A surface that mixes exposed phenylalanines with amides, lysines and open loop backbone poses a double problem: a binder has to cover the rings without leaving the polar groups among them buried and unpaired. The target here, a lumazine-binding protein, presented such a site, spread over helix, strands and loops. The binder was a nanobody.

Target sequence: MKNLIKTIAFLSFLVFSMSSFAKTANPYKNASAPSIVDSYIQAVSMGNTKYSKYLFTEDFKFIQANKNSKQYNKKELTAFLKKQEGFIMNCETSYKIIEQNKDFSVAKVTMVFPSFTRTDYVTLSNSDKTWAITQVVTTFDNSRSFFQ

Starting nanobody: QVQLVESGGGLVQAGGSLRLSCAASGNLSDYYRMGWYRQTPGSQRELVATIEIYRGAGAGNTNYVDSVKGRFTISGDNAKNTVYLQMSSLKPEDTAVYYCNLFPLGYYDLFDNDYWGQGTQVTVSS

Predicted structure:
Amino acid sequence: MKNLIKTIAFLSFLVFSMSSFAKTANPYKNASAPSIVDSYIQAVSMGNTKYSKYLFTEDFKFIQANKNSKQYNKKELTAFLKKQEGFIMNCETSYKIIEQNKDFSVAKVTMVFPSFTRTDYVTLSNSDKTWAITQVVTTFDNSRSFFQ
Amino acid sequence: QVQLVESGGGLVQAGGSLRLSCAASGNLSDYYRMGWYRQTPGSQRELVATIEIYRGAGAGNTNYVDSVKGRFTISGDNAKNTVYLQMSSLKPEDTAVYYCNLFPLGYYDLFDNDYWGQGTQVTVSS
């Protein structure tokens, strides 16, 4: 009689397979502001664009200072970046954090191409330990390049 | 605003060679990616080869689909705004319509749609 209880207990072992209830997590949760800037550079110049939608706030603006401040939203930028997946731009990229506090950061990203230089002023904010890009103001200058 | 004129397609025996040309004209970007995609009936257009072009500074990075590496070479002539695809060791499976593409990457045309040629037929007989 006592050995039947062990057999029943064995049959009650059901592996509850937690099918992945995890939706696509934001890979930049808890990332630092410099880490977000690095990932921005990877997206815009190195073709690493898979998670680029998580870099930007919903009200994000991309502003071209040299083009009557023409603006693009998050959807427009991320659609463009998707088309650049796997393409490495021929530029030398560097950046400098020019402003940083617990809520706010500004990075100056410089991209030197053969015939021009692009500079992106990347503004970031921190909400609930999540840094995201709120604005990029981009400019260009043809007086500085590889070959000059 | 940008026009692409393709040439150089045709019929060739397996093992043969062709050179495709694509001349770009109109309001060209300071920086763009040009190249070829190919399509067979019932399939999507697939990348073949691309080259980056910097007006006044020459060519940049190239990219090839694996199936053409070592057989196809893409090059540019900045003076003529023309890109060439030298196709060698052609196989029957290279038979397709080849479309020239130009993708603007310059500051003043960032986010503009790309441009396509009308296509040129390449037929490789066994």

All structures and binding outcomes below were computed predictions, and none was measured in an experiment. Residues are numbered sequentially along each chain, not by an antibody scheme. Each trial edited the best design so far, called the parent.

In the starting model, the binder's CDR3 lay across target F62, F80 and F140, while CDR1 and CDR2 met target F87, F113 and F116.

## Trial 1: CDR2 and CDR3

A57->R/Y108->P/L110->P sent computed binding far down. In the parent, binder A57 in CDR2 touched target P114. In CDR3, Y108 lay against target K67, and L110 against target F62 and F80. The variant could not be placed reliably, so its contacts were unknown. Proline restricts the backbone and removes its NH, which may have distorted CDR3, but the edits were not separated here. The starting design remained the parent.

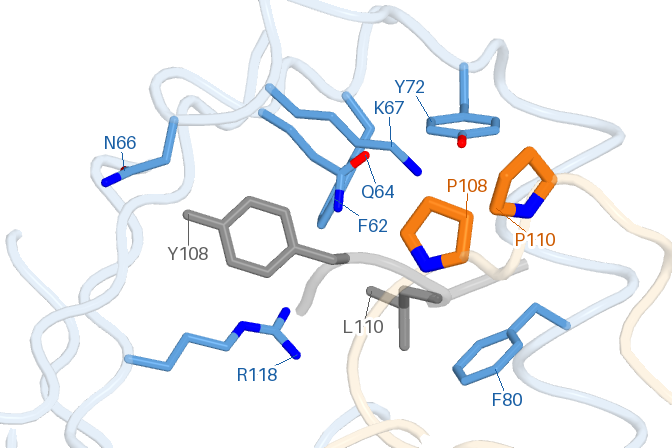
Y108->P/L110->P overlaid on the parent's pose, with old side chains in gray, new ones in orange and target residues, including F62, K67 and F80, in blue. These views use one predicted model apiece and draw its polar contacts as dashes; the description keeps to bonds found in a majority of the models.

## Trial 2: position 33

R33->K was expected to reduce affinity greatly and was dropped. The CDR1 arginine had hydrogen-bonded to target Q84 and rested on target F87; with lysine, no dependable complex emerged. Lysine keeps the charge but lacks the flat guanidinium group, so charge alone was apparently insufficient in this parent.

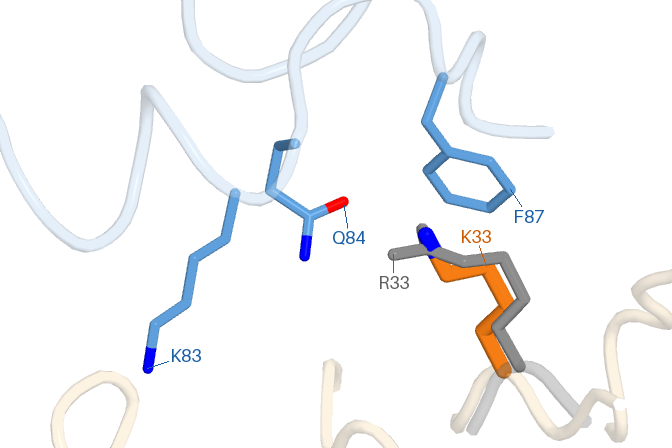
R33->K beside target K83, Q84 and F87.

## Trial 3: position 108

With Y108->P alone, computed binding again fell steeply, and the parent was kept. The tyrosine had leaned on target K67, whereas the proline variant had no trustworthy placement. This edit was thus enough to cause a loss like that of trial 1, plausibly by constraining the CDR3 backbone. It did not show that the other two edits were harmless.

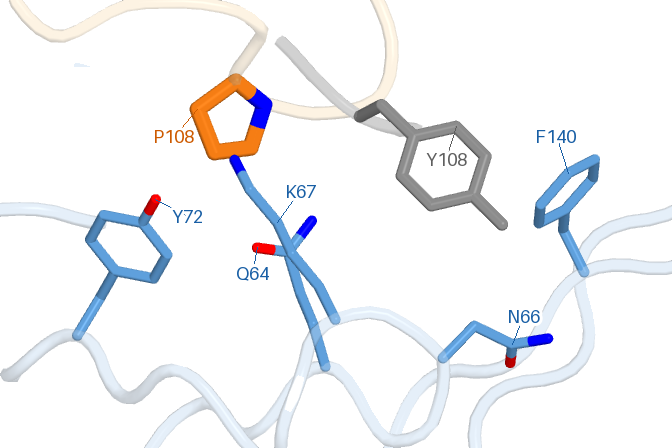
Y108->P overlaid on the parent's pose, near target N66, K67 and Y72.

## Trial 4: position 107

Y107->N lowered computed binding and was not kept. This CDR3 tyrosine had lain along target Q64, N66, T138, T139 and F140. It hydrogen-bonded to the backbone of target A65, N66 and T138, and through its own backbone to target Q64. Asparagine retained only the contact with target F140. Nearby, binder L105 left target F80 and binder Y108 left target K67, suggesting that the short side chain no longer held this part of the loop in place.

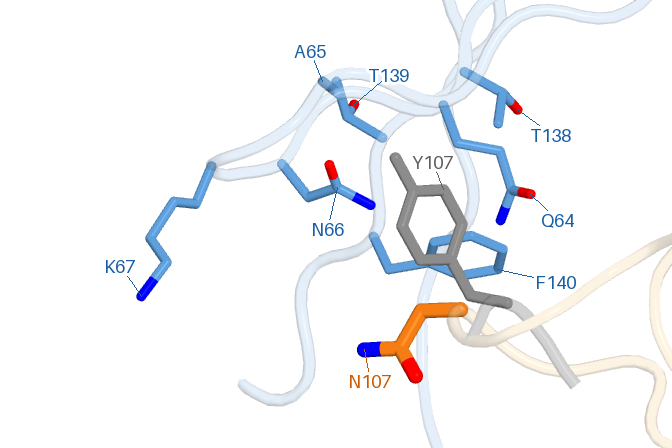
Y107->N among target Q64, N66, T138 and F140.

## Trial 5: position 107 again

Y107->R raised computed binding. In place of the tyrosine's network, arginine lay against target F116 and F140 and hydrogen-bonded to target N142, while its backbone bonded to target N66. A long side chain with a flat, polar end can cover rings and still reach an amide, which may be why it succeeded where asparagine had not. Binder Y108 lost its contact with target K67 here too, so that contact appeared dispensable. This variant became the parent.

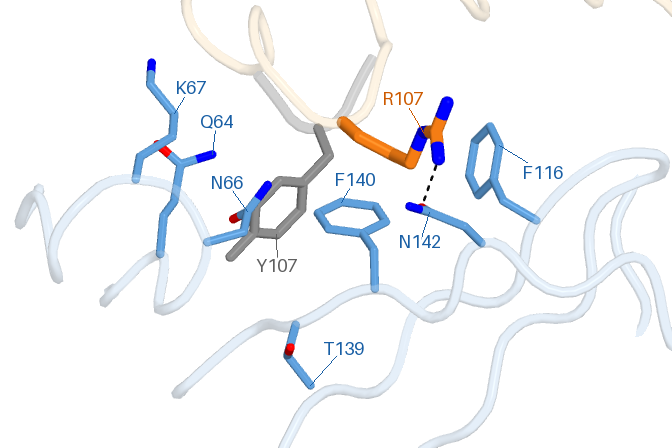
Y107->R with target N66, F116, F140 and N142.

## Trial 6: position 33 again

R33->K, repeated on the new parent, still drove computed binding far down. This time contacts were available. Lysine kept the hydrogen bond to target Q84 and the contact with target F87, and added a bond to the backbone of target K83. Binder E52 also came against target F87, M89 and N90. These apparent gains did not explain the loss. The parent was unchanged.

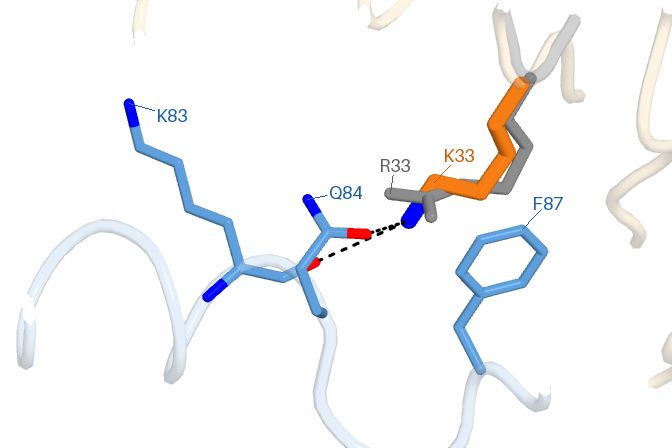
R33->K and the surrounding target residues K83, Q84 and F87.

## Trial 7: position 54

Y54->W left computed binding about level and was not adopted. The CDR2 tyrosine had touched target N90, F113 and P114 and hydrogen-bonded to the N90 backbone. Tryptophan gave up target N90, kept the others and reached target F116. Wider nonpolar contact may have roughly offset the lost hydrogen bond.

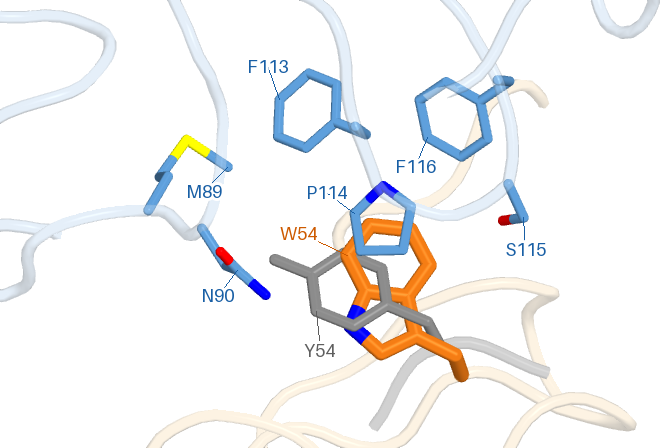
Y54->W near target N90, F113, P114 and F116.

## Trial 8: three aromatic positions

A large drop in computed binding followed Y54->R/F103->H/F111->M, and the parent stood. Binder Y54 had covered target F113 and P114. In CDR3, F103 had met target F80, K83 and Q84, and F111 had sat among target F62, Y72, L77 and F80. The variant's binding mode was too uncertain to read. More polar side chains at 54 and 103 may have suited those largely nonpolar surfaces poorly, but no single edit could be blamed.

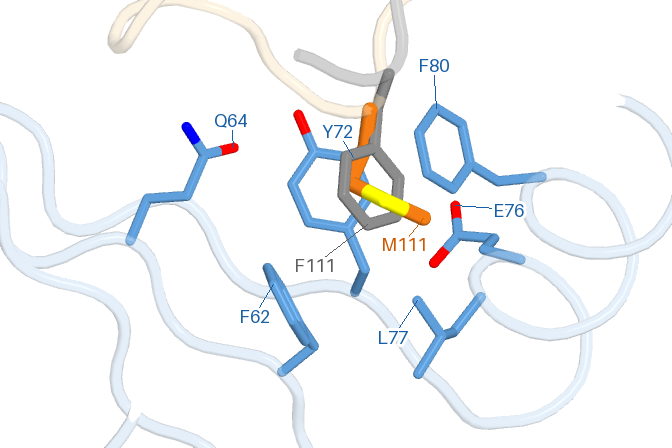
F111->M, one of the three edits, with target F62, Y72, L77 and F80.

## Trial 9: position 105

L105->N was expected to reduce affinity sharply and was discarded. This CDR3 position exchanged leucine's contact with target F80 for a hydrogen bond to target Q84. Meanwhile binder R33 lost its own bond to Q84, and binder A57 picked up target F147. The amide seemed to have uncovered a hydrophobic ring merely to take over a polar partner that was already satisfied.

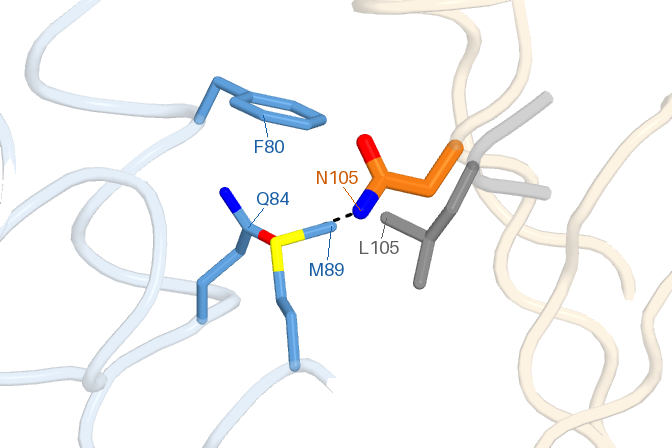
L105->N next to target F80, Q84 and M89.

## Trial 10: all three CDRs

Computed binding went up with R33->K/Y54->W/F103->L, and all three edits entered the parent. Binder K33 stayed on target F87 but bonded to the backbone of target K83 instead of to Q84. W54 touched target N90 and P114, without the tyrosine's hydrogen bond or its contact with target F113. L103 kept target F80 and K83 and released Q84.

Binder E52 gained target F87, M89 and N90, but it had also done so in trial 6, so that alone could not account for the result. On their own, lysine had twice been very costly and tryptophan neutral. The smaller leucine may have made room for an arrangement that suited lysine, although F103->L was never tried alone.

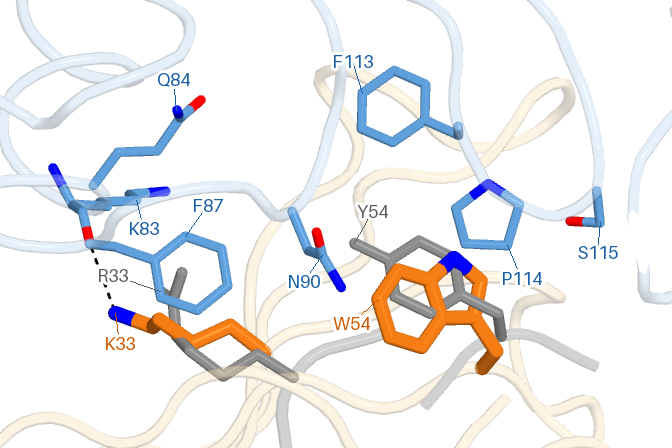
Y54->W and R33->K with target K83, F87, N90 and P114.

## Trial 11: position 111

F111->M was expected to enhance affinity and was carried forward. Methionine touched the same target residues as phenylalanine had: F62, Y72, L77 and F80. The contacts therefore offered no direct explanation, though a flexible thioether might fit this hydrophobic patch more easily than a rigid ring. The same edit had been part of the loss in trial 8, a reminder that a failed combination does not condemn each of its members.

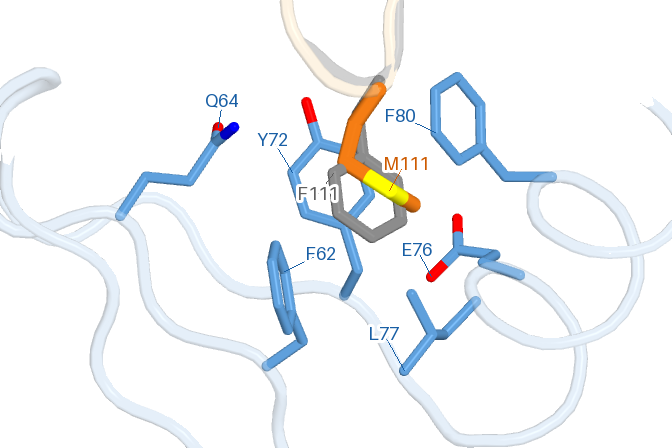
F111->M amid target F62, Y72, L77 and F80.

## Trial 12: position 31

Y31->W brought computed binding far down, so tyrosine stayed. Both side chains at this CDR1 position contacted target M89, F113 and F116. Elsewhere, binder E52 lost target M89 and binder M111 gained target E76. The bulkier indole may have crowded the area around target M89, but such modest shifts did not clearly explain so large a loss.

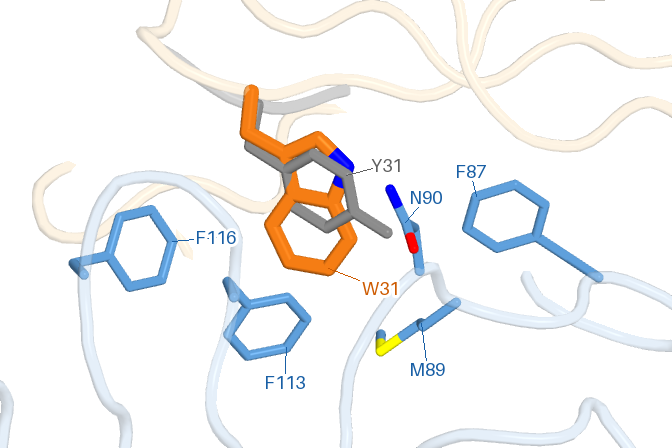
Y31->W facing target M89, F113 and F116.

## Trial 13: positions 51, 52 and 105

I51->L/E52->P/L105->F was expected to reduce affinity severely and was rejected. In the parent's CDR2, I51 only grazed target F87, whereas E52 lay on target F87, M89 and N90 and hydrogen-bonded to the N90 backbone. Binder L105 was by now surrounded by target F80, Q84, F87 and M89. The variant gave no reliable structure of the complex. Proline could have disrupted CDR2, or phenylalanine could have overfilled the leucine's space; the trial did not distinguish among the edits.

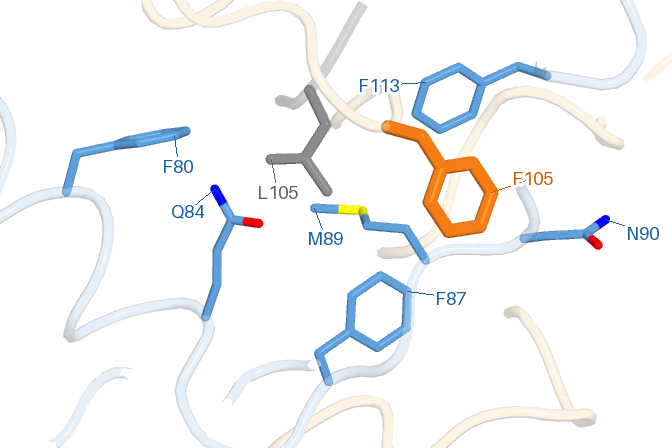
L105->F, one of the three edits, with target F80, Q84, F87 and M89.

## Trial 14: positions 30, 103 and 114

Computed binding dropped heavily with D30->F/L103->F/D114->S, leaving the parent in place. Binder D30 in CDR1 had made only glancing contact with target F116. In CDR3, L103 had touched target F80 and K83, and D114 had formed a salt bridge with that lysine. The variant's position on the target was unresolved. Serine could not preserve the salt bridge, and restoring F103 recreated the pairing with binder K33 that had fared badly in trials 2 and 6. Either might have contributed, as might the new ring at 30.

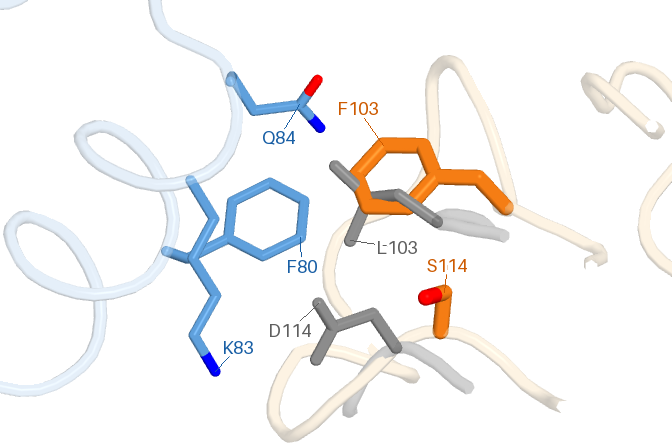
L103->F/D114->S alongside target F80, K83 and Q84.

## Trial 15: position 110

L110->Y made no appreciable difference to computed binding, and leucine was retained. Tyrosine preserved this CDR3 position's contacts with target F62 and F80 and its backbone hydrogen bond to target Q64. It also touched and hydrogen-bonded to target R118. That bond may only have repaid the cost of taking both groups out of water.

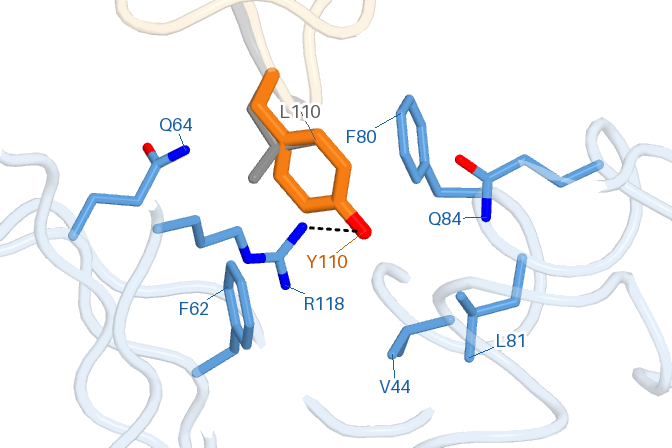
L110->Y with target F62, Q64, F80 and R118.

## Trial 16: position 54 again

After W54->V, expected affinity was essentially unchanged, and the parent was kept. Tryptophan in this parent had rested on target F113, P114 and F116, while valine made no persistent contact. Binder Y31 gained target F87, framework N61 gained target I88, and L103 gained target Q84. These adjustments may have compensated, or the ring at 54 may have contributed little.

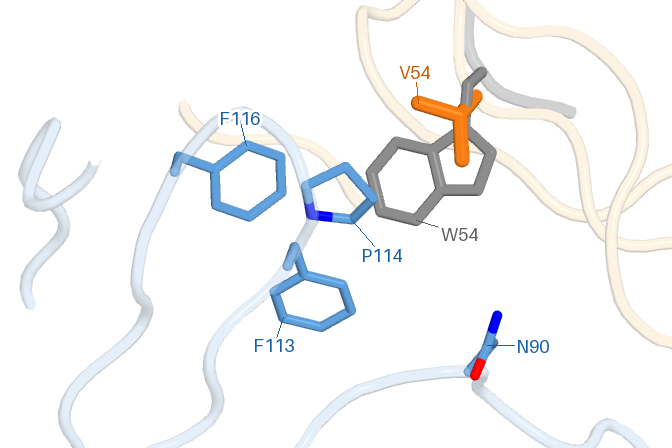
W54->V near target F113, P114 and F116.

## The resulting design

The best design overall came from trial 11 and carried R33->K/Y54->W/F103->L/Y107->R/F111->M. Its computed binding was far above that of the start, and its interface was predicted with confidence.

Final nanobody: QVQLVESGGGLVQAGGSLRLSCAASGNLSDYYKMGWYRQTPGSQRELVATIEIWRGAGAGNTNYVDSVKGRFTISGDNAKNTVYLQMSSLKPEDTAVYYCNLLPLGRYDLMDNDYWGQGTQVTVSS

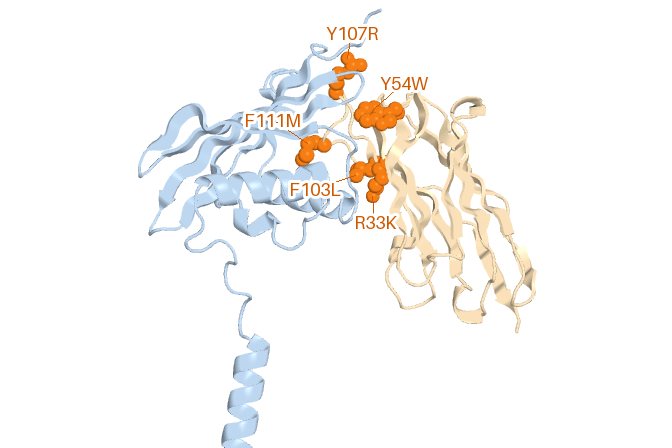
The whole final complex, with the target in pale blue, the binder in pale orange and the side chains that differ from the start as orange spheres.

## What the predictions favored

CDR3 carried much of the modelled interface. The predictions favored medium-sized hydrophobic side chains around target F80, supplied by binder L103, L105, L110 and M111. At 107 they preferred arginine, spanning target F116, F140 and N142, over tyrosine or asparagine. Binder D112 and D114 added salt bridges to target K67 and K83, respectively, though neither was tested alone.

On the target's loops, the favored design placed Y31 against target M89, F113 and F116, with K33 and E52 on target F87. Binder E52 and framework N61 and N63 hydrogen-bonded to the backbone of target N90, I88 and G86, respectively. Lysine at 33 was favored only together with W54 and L103; otherwise arginine was preferred. Position 54 tolerated tyrosine, tryptophan or valine, and 110 accepted tyrosine without gain.

The predictions argued against proline at 108, a short amide at 105 or 107, tryptophan at 31, and lysine at 33 while 103 remained phenylalanine.